The target is a YkgJ family cysteine cluster protein from Saccharicrinis aurantiacus.

Target sequence: MSESMRICLSCGICCDGTLIGFVQLHTEEIPAVRKIIEVEEEGQQGIFLQPCKQFSCNGCKVYAERPIECGKYECGLLKSAAKKELTFEDAVDVVAAVKQKTALITEHIASLDIKLHSKSFYFQMFELKKLFRKNKSNIALSPSQEKLLAEVEELDEMLVKYYDVSFK

The binder is a small helical protein of 82 residues, and the first baseline is this starting design.

Starting binder sequence: MSRLSKYSPEVRERVDAAVREGVEEVKRIARERGLKVGEVSRSAIERIGFNAEEALDDLPFDVLLDAHRSFYFKRGALAESQ

Structure prediction before any mutation:
Amino acid sequence: MSESMRICLSCGICCDGTLIGFVQLHTEEIPAVRKIIEVEEEGQQGIFLQPCKQFSCNGCKVYAERPIECGKYECGLLKSAAKKELTFEDAVDVVAAVKQKTALITEHIASLDIKLHSKSFYFQMFELKKLFRKNKSNIALSPSQEKLLAEVEELDEMLVKYYDVSFK
Amino acid sequence: MSRLSKYSPEVRERVDAAVREGVEEVKRIARERGLKVGEVSRSAIERIGFNAEEALDDLPFDVLLDAHRSFYFKRGALAESQ
């Protein structure tokens, strides 16, 4: 098993919707993918939303038969590992740190009883920022709300640094 | 059937305009970099989409997500035509 595969299967933060909110499908693969994942279609185009139902605690259940764009996607972490800018152990530590941050943010959102419509953490971050942007223009944010935004900013900095992904 | 059909004509028109602007920006970036549309990176595509959709910032987030879907459907069709 290649080092990239080991990192990817143990990571899962694109499949779980942390880094991206959906995957675009090529027209020719839609019939096959439709059998295993719920596809949203318009014309001859299709997407499926993250979190992906084929992702599990043991990684992607269909890794060898991944949709074209899943197979082509090389996140910033994999790029850095391929360039030897990170060791495998460093990559594992980054993954763990990101997952810890997303879990803390998710718990904080729930504790504030904030209702978000998006299924993916990725789109939830955009939704959350929009919600607080509207509130900021009307009333001051609470200390707890400001702490939540600071946590999101900290995560954004990690994702920019290690994955070349941003919520901004 | 379009996911936008549930919105008023005014909202649909604003969404369509934002989507067109995003698609034109993808084409501009691809031209500048000597790339086909399908070769523009995912992070660049997403950033372009969200930037164009800022014109819709006064609308509920569900509308922005549907605009984002529409942007990807149009971008995908364009990429496959090349």
């Amino acid at each position: 098993m290649s080092e990239s595969m080991r990192i990817c299967l143990s990571c899962g933060i694109c499949c779980d919707g942390t880094l991206i909110g959906f995957v675009q499908l090529h027209t020719e693969e839609i019939p096959a993918v439709r059998k295993i994942i719920e596809v949203e279609e318009e014309g001859q185009q299709g997407i499926f939303l993250q979190p992906c139902k084929q992702f599990s605690c043991n990684g992607c259940k269909v890794y060898a038969e991944r949709p074209i764009e899943c197979g082509k996607y090389e996140c910033g972490l994999l790029k850095s590992a391929a360039k030897k800018e990170l060791t495998f152990e460093d990559a594992v530590d980054v993954v763990a740190a990101v997952k810890q941050k997303t879990a803390l943010i998710t718990e904080h959102i729930a504790s504030l009883d904030i209702k978000l419509h998006s299924k993916s953490f990725y789109f939830q971050m955009f939704e959350l920022k929009k919600l607080f942007r509207k509130n900021k223009s009307n009333i001051a944010l609470s200390p707890s709300q400001e702490k939540l935004l600071a946590e999101v900013e900290e995560l954004d900095e990690m994702l920019v640094k290690y994955y070349d992904v941003s919520f901004k | 059937m379009s996911r936008l059909s549930k919105y008023s004509p005014e909202v649909r028109e604003r969404v369509d305009a934002a989507v067109r602007e995003g698609v034109e920006e993808v084409k501009r970036i691809a031209r500048e970099r000597g790339l086909k549309v399908g070769e523009v990176s995912r992070s660049a595509i997403e950033r372009i989409g969200f930037n164009a959709e800022e014109a819709l910032d006064d609308l509920p987030f569900d509308v922005l997500l549907d605009a984002h879907r529409s942007f990807y459907f149009k971008r995908g069709a364009l990429a496959e035509s090349q």

Every structure and every binding outcome described here is computed by a prediction model; none has been measured in the laboratory.

It is Arg47Trp/Asp62Met/Phe73Asn whose predicted consequences for binding come first: binding worsens by a large margin, and the baseline stands. In the baseline, Arg47 on helix 2 hydrogen-bonds to the backbone of the target's Lys168, Asp62 on helix 3 makes only slight contact with His117, and Phe73 on helix 3 covers the target's Glu42, Gln45, Gly46 and Ile47. The model cannot place the variant reliably, so its new contacts can't be read. Asparagine is smaller and more polar than phenylalanine, which may cost contact at position 73, but the three mutations can't be separated.

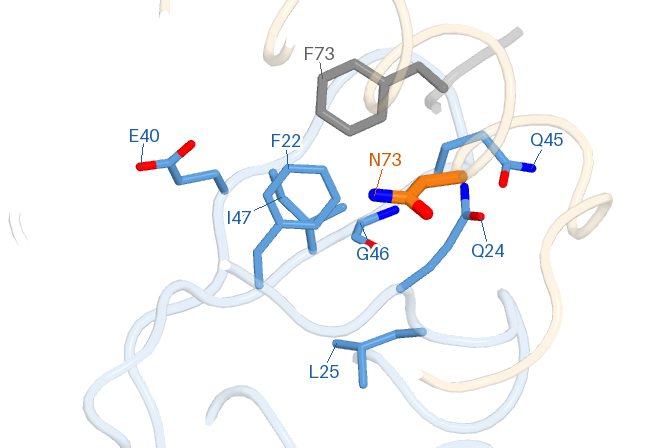
Phe73Asn on the binder, with the variant laid onto the earlier design's pose: old side chain gray, new one orange, and target residues including Gln45, Gly46 and Ile47 blue. Dashes in these pictures mark polar contacts in a single prediction; the discussion ignores those that don't recur across predictions.

Under Phe61Pro/His68Phe, predicted affinity for the target goes down, and the baseline is kept. Both positions are on helix 3. Phe61 lies against the target's Phe123, Phe126, Glu127 and Lys130; proline keeps only Glu127. Phe68 touches the same Phe22 and Phe123 that His68 did. The likelier weak point is therefore position 61, where a broad aromatic side chain is lost, though the pair was tested together.

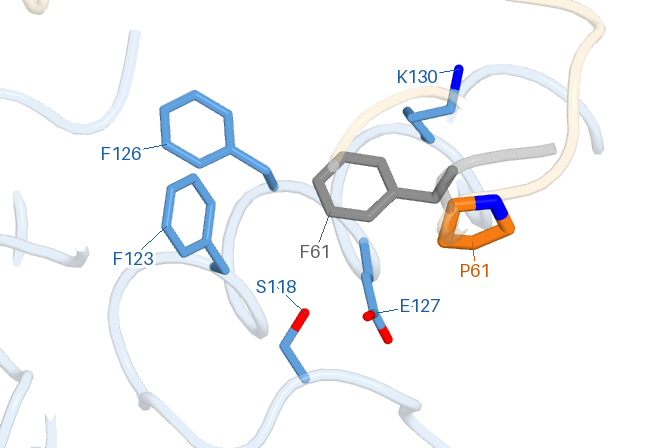
Phe61Pro on the binder, near the target's Phe123, Phe126, Glu127 and Lys130.

Ser43Thr/Glu46Gln is a predicted gain for binding, and both mutations are carried into the new baseline. They sit on helix 2. Ser43 hardly meets the target, whereas Thr43 rests on Tyr73 and Val165. Glu46 already contacts Tyr122 and hydrogen-bonds to it; Gln46 keeps both and adds side-chain hydrogen bonds to the backbone of Leu19 and Gly21. A plausible reason is that threonine's extra methyl group and glutamine's neutral amide both suit this surface, but neither can be credited alone.

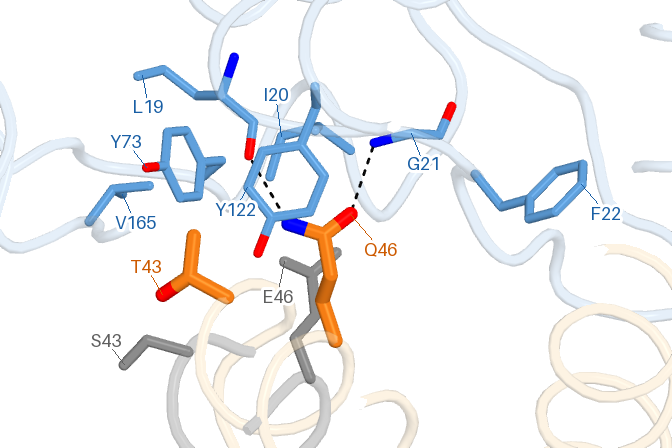
Ser43Thr and Glu46Gln on the binder, near the target's Leu19, Gly21, Tyr73, Tyr122 and Val165.

In terms of predicted binding, His68Met is neither a gain nor a loss relative to the baseline, so it isn't adopted. On helix 3, His68 touches the target's Phe22 and Phe123, while Met68 touches only Phe22. The hydrogen bond between Gln46 and Tyr122 also disappears. Methionine is flexible and nonpolar, which may compensate for the lost contact with Phe123.

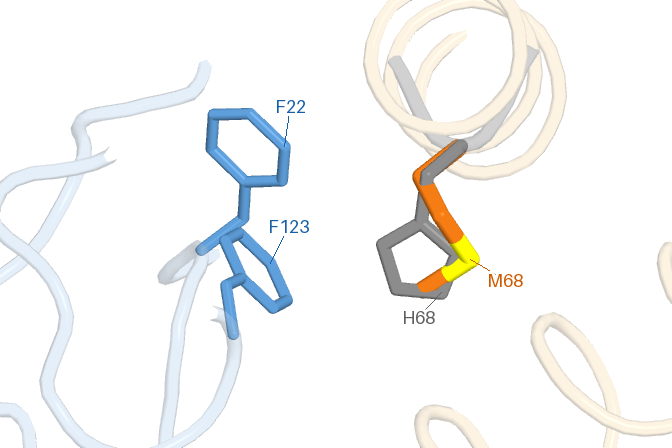
His68Met on the binder, near the target's Phe22 and Phe123.

Tyr72Val/Ala77Glu appears detrimental to binding in the model, and the baseline is unchanged. Tyr72, on helix 3, covers the target's Phe22, Gln24 and Ile47, and its backbone hydrogen-bonds to Gln24. Valine retains the backbone bond but none of the side-chain contact. Further along the helix, Glu77 still touches Gln45, as Ala77 did. The loss of tyrosine's large aromatic surface is a reasonable explanation, although Glu77 may contribute.

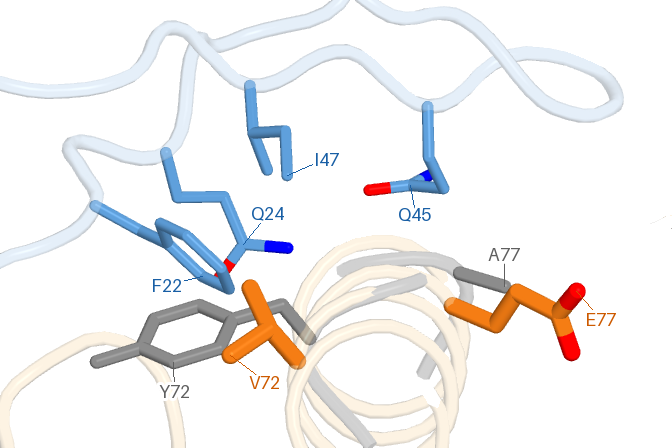
Tyr72Val and Ala77Glu on the binder, near the target's Phe22, Gln24, Gln45 and Ile47.

Relative to the baseline, Leu65Met makes the binder a better predicted binder of the target, and Met65 is carried forward. Leu65 on helix 3 contacts the target's Phe123; Met65 reaches Phe22 as well. This is a single mutation, so the predicted gain belongs to it. Methionine's longer, flexible, nonpolar side chain probably suits a surface lined by two phenylalanines, and this seems to outweigh the lost hydrogen bond between Gln46 and Tyr122.

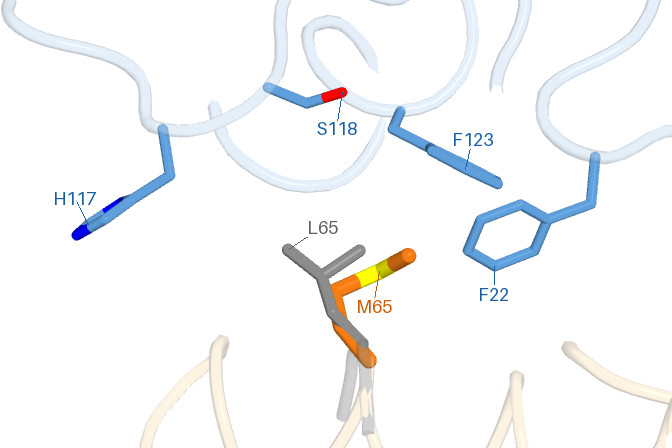
Leu65Met on the binder, near the target's Phe22 and Phe123.

It is Arg42Met/Asn51Gln/Tyr72Gln whose predicted consequences are next: binding worsens, and the baseline stays. On helix 2, Met42 still covers the target's Ile20 and Tyr73 but gives up arginine's hydrogen bond to the backbone of Glu69. Residue 51 has no steady contact before or after. On helix 3, Gln72 touches Phe22 but loses Gln24, Ile47 and the backbone hydrogen bond to Gln24. Position 72 loses the most, which again hints that tyrosine's aromatic surface matters there.

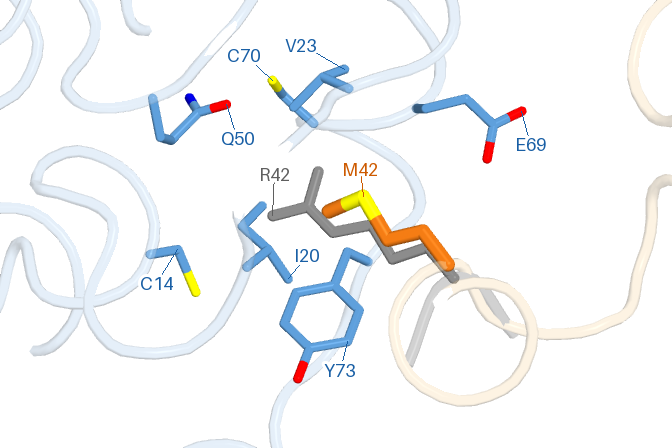
Arg42Met on the binder, near the target's Ile20, Val23, Glu69 and Tyr73.

Under Arg47Gln/Phe50Tyr/Ala77Lys, predicted affinity goes down, leaving the baseline in place. On helix 2, Gln47 gains a hydrogen bond to the backbone of the target's Lys168, where Arg47 had only slight contact. Phe50 lies against Tyr122, Phe123 and Phe126; Tyr50 keeps Phe126 and turns to Lys129, with a hydrogen bond. Lys77 on helix 3 stays on Gln45. Tyrosine's polar hydroxyl may fit poorly in this largely aromatic patch, but the mutations aren't separated.

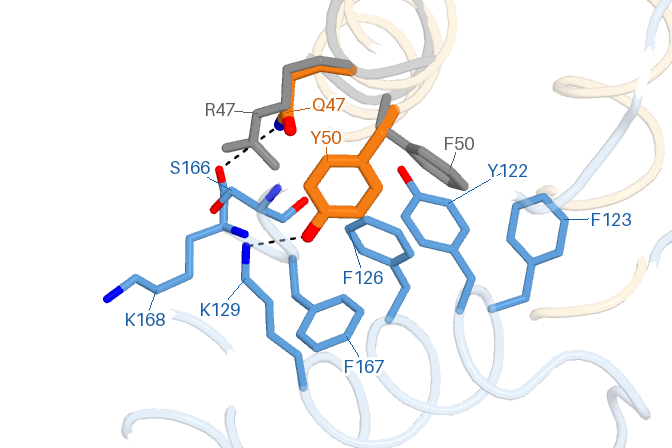
Arg47Gln and Phe50Tyr on the binder, near the target's Phe126, Lys129, Ser166 and Lys168.

Met1Arg/Asp57Tyr/Glu80Ser is a predicted loss for binding, and the baseline is retained. Arg1, near the start of the chain, only grazes the target's Glu42. In a loop, Asp57 forms salt bridges with Lys130 and Arg133; Tyr57 cannot, though it rests on Arg133 and keeps the backbone hydrogen bond to Lys130. On helix 3, Ser80 trades Glu80's hydrogen bond to the backbone of Thr27 for one to Gln45. The missing negative charge at position 57 is the clearest likely cost.

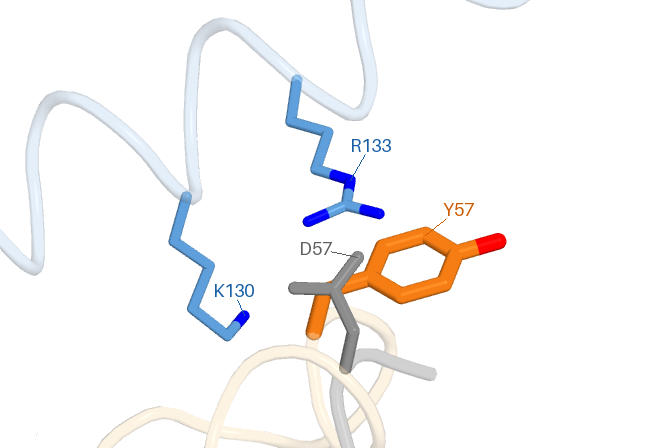
Asp57Tyr on the binder, near the target's Lys130 and Arg133.

In terms of predicted binding, Asp58Asn/Tyr72Asn/Ala77Glu is a large step backward from the baseline, which remains in use. Loop residue 58 makes slight contact with the target's Lys130 either way. On helix 3, Asn72 keeps Phe22 and the backbone hydrogen bond to Gln24 but loses packing against Gln24 and Ile47, while Glu77 stays on Gln45. Thr43 also drifts from Tyr73 and Val165. Losing tyrosine's aromatic ring probably hurts, but these contacts don't fully explain so large a drop.

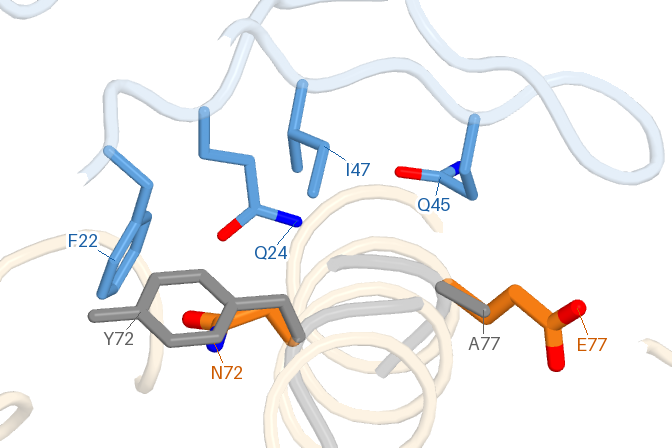
Tyr72Asn and Ala77Glu on the binder, near the target's Phe22, Gln24, Gln45 and Ile47.

Lys36Arg/Arg42Met/Phe50Val appears beneficial to binding in the model, and all three mutations join the baseline. Loop residue 36 has no steady target contact. On helix 2, Met42 gives up arginine's hydrogen bond to the backbone of Glu69 but covers Ile20, Val23, Glu69 and Tyr73. Val50 drops Tyr122 and keeps Phe123 and Phe126. Methionine's nonpolar side chain plausibly suits Ile20 and Val23, yet Met42 also appeared in a weaker combination, so the credit stays shared.

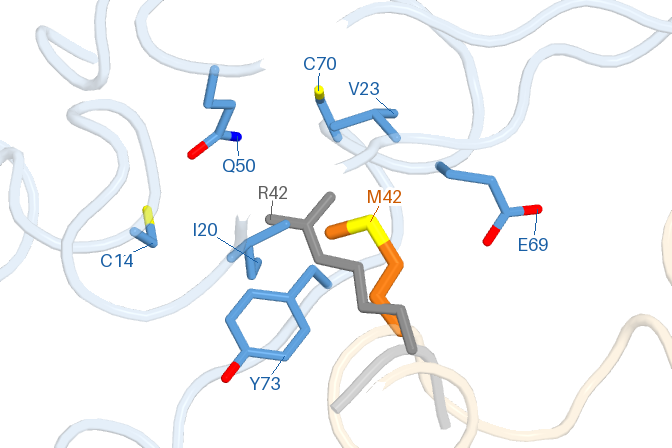
Arg42Met on the binder, near the target's Ile20, Val23, Glu69 and Tyr73.

Relative to the baseline, Gln46Tyr/Ala77Thr makes the binder a far poorer predicted binder of the target, and neither mutation is kept. On helix 2, Gln46 hydrogen-bonds to the backbone of Leu19 and Gly21 and touches Tyr122 and Phe123. Tyr46 sits on Ile20 and Tyr122 without those hydrogen bonds, and Arg47 loses its own to Ser166 and Lys168. On helix 3, Thr77 scarcely meets Gln45. Losing glutamine's backbone hydrogen bonds is a likely contributor.

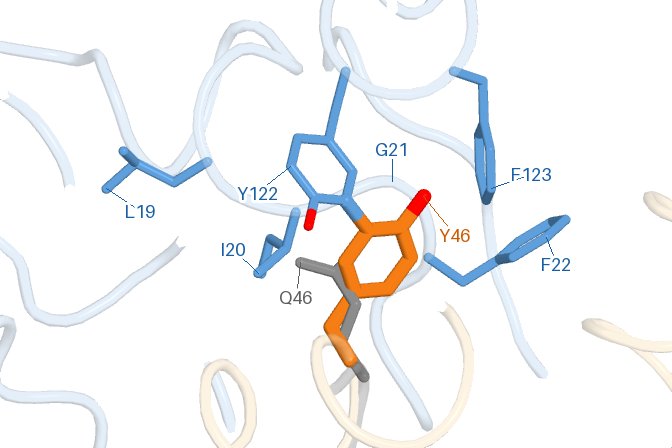
Gln46Tyr on the binder, near the target's Leu19, Ile20, Gly21 and Tyr122.

It is Gln46Ile/Arg69Leu/Arg75Thr whose predicted consequences follow: binding worsens greatly, and the baseline holds. Ile46 touches the target's Ile20 and Tyr122 but, being nonpolar, cannot replace glutamine's hydrogen bonds to Leu19 and Gly21. On helix 3, Leu69 keeps Phe22 and Ile47 but loses arginine's salt bridge with Glu40. Thr75 preserves the hydrogen bond to Gln24. The lost polar and charged contacts at 46 and 69 are both plausible causes.

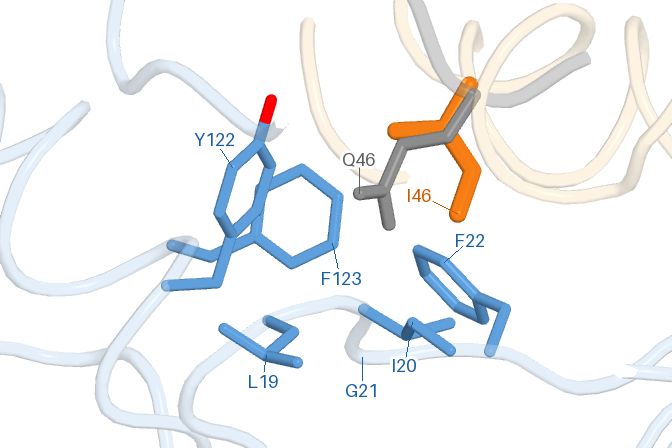
Gln46Ile on the binder, near the target's Leu19, Ile20, Gly21 and Tyr122.

Under Met42Phe/Arg69Glu/Arg75Asn, predicted affinity goes down sharply, and the baseline is unchanged. On helix 2, Phe42 still covers the target's Ile20, Val23 and Tyr73, exchanging Glu69 for Phe22. On helix 3, Glu69 of the binder replaces a salt bridge with Glu40 by two like charges close together, and Asn75 loses the hydrogen bond to Gln24. Charge repulsion at position 69 is the most direct explanation, though it isn't isolated.

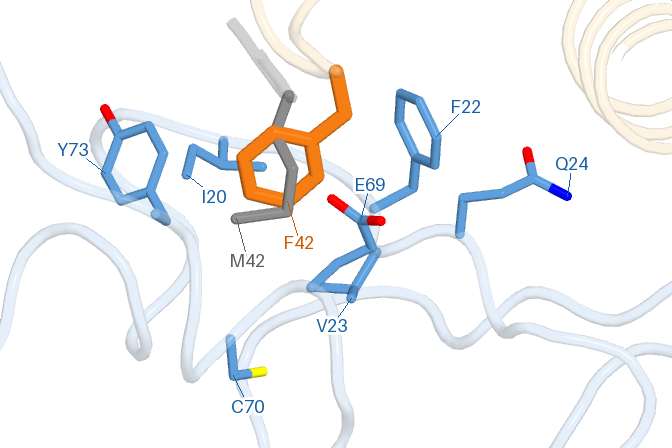
Met42Phe on the binder, near the target's Ile20, Phe22, Val23 and Tyr73.

Phe61Leu/Arg69Gln is a predicted loss for binding, so the baseline stays. On helix 3, Leu61 touches only the target's Glu127, without phenylalanine's contacts to Phe123, Phe126 and Lys130. Gln69 still covers Phe22, Glu40 and Ile47, but it is neutral and the salt bridge with Glu40 is gone; Arg3 forms one with Glu40 instead. The smaller side chain at 61 and the missing charge at 69 may both weaken the fit.

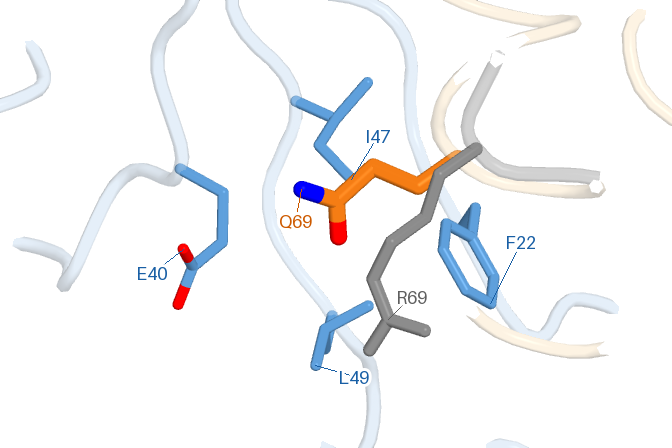
Arg69Gln on the binder, near the target's Phe22, Glu40 and Ile47.

In terms of predicted binding, Phe50 having already become valine, Val50Tyr/Phe61Val is a large step backward from the baseline, and neither mutation is adopted. On helix 2, Tyr50 touches the target's Tyr122, Phe123 and Phe126, one more residue than Val50. On helix 3, Val61 reaches only His117 and Glu127, and Asp57 loses its salt bridge with Lys130. Valine is probably too small to replace Phe61's aromatic contacts, while the added contact at 50 evidently doesn't compensate.

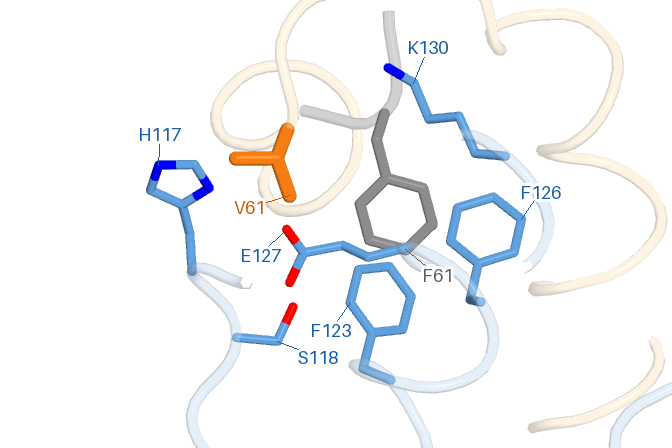
Phe61Val on the binder, near the target's His117, Phe123, Phe126, Glu127 and Lys130.

The best design is therefore the last baseline, predicted to bind far better than the starting design. It carries Lys36Arg, Arg42Met, Ser43Thr, Glu46Gln, Phe50Val and Leu65Met.

Final binder sequence: MSRLSKYSPEVRERVDAAVREGVEEVKRIARERGLRVGEVSMTAIQRIGVNAEEALDDLPFDVLMDAHRSFYFKRGALAESQ

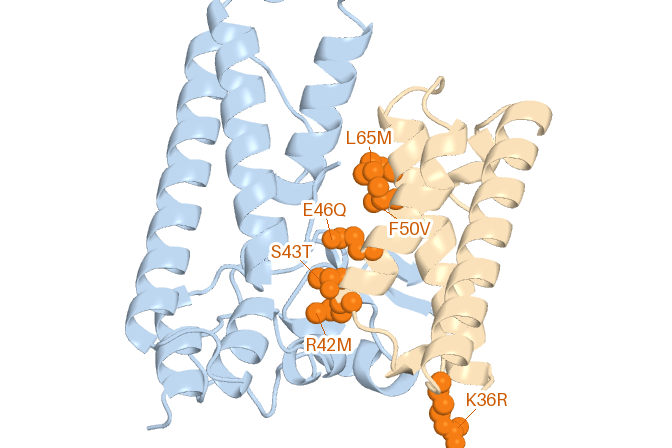
The whole final complex, with the target pale blue, the binder pale orange, and the side chains that differ from the start shown as orange spheres.

What does this target want from a binder? The predictions favor nonpolar side chains facing its Phe22, Phe123 and Phe126. Met65 is the firmest lesson, because it was tested alone; position 68 accepts histidine or methionine about equally. Phe61 and Tyr72 look worth keeping as large aromatics, since every smaller or more polar replacement tried there came in a losing combination. Val50 belongs to a winning combination, while tyrosine there appears only in losing ones.

On helix 2, the predictions favor a neutral, hydrogen-bonding glutamine at 46, with threonine at 43 and methionine at 42 beside it, though their separate contributions are unresolved. Charge should complement the target: a positive Arg69 facing Glu40, and a negative Asp57 facing Lys130 and Arg133. The things to avoid are a negative charge at 69, a side chain at 46 that gives up the backbone hydrogen bonds, and small side chains at 61. Replacing Ala77 never helped in any combination tried, but its own effect remains unknown.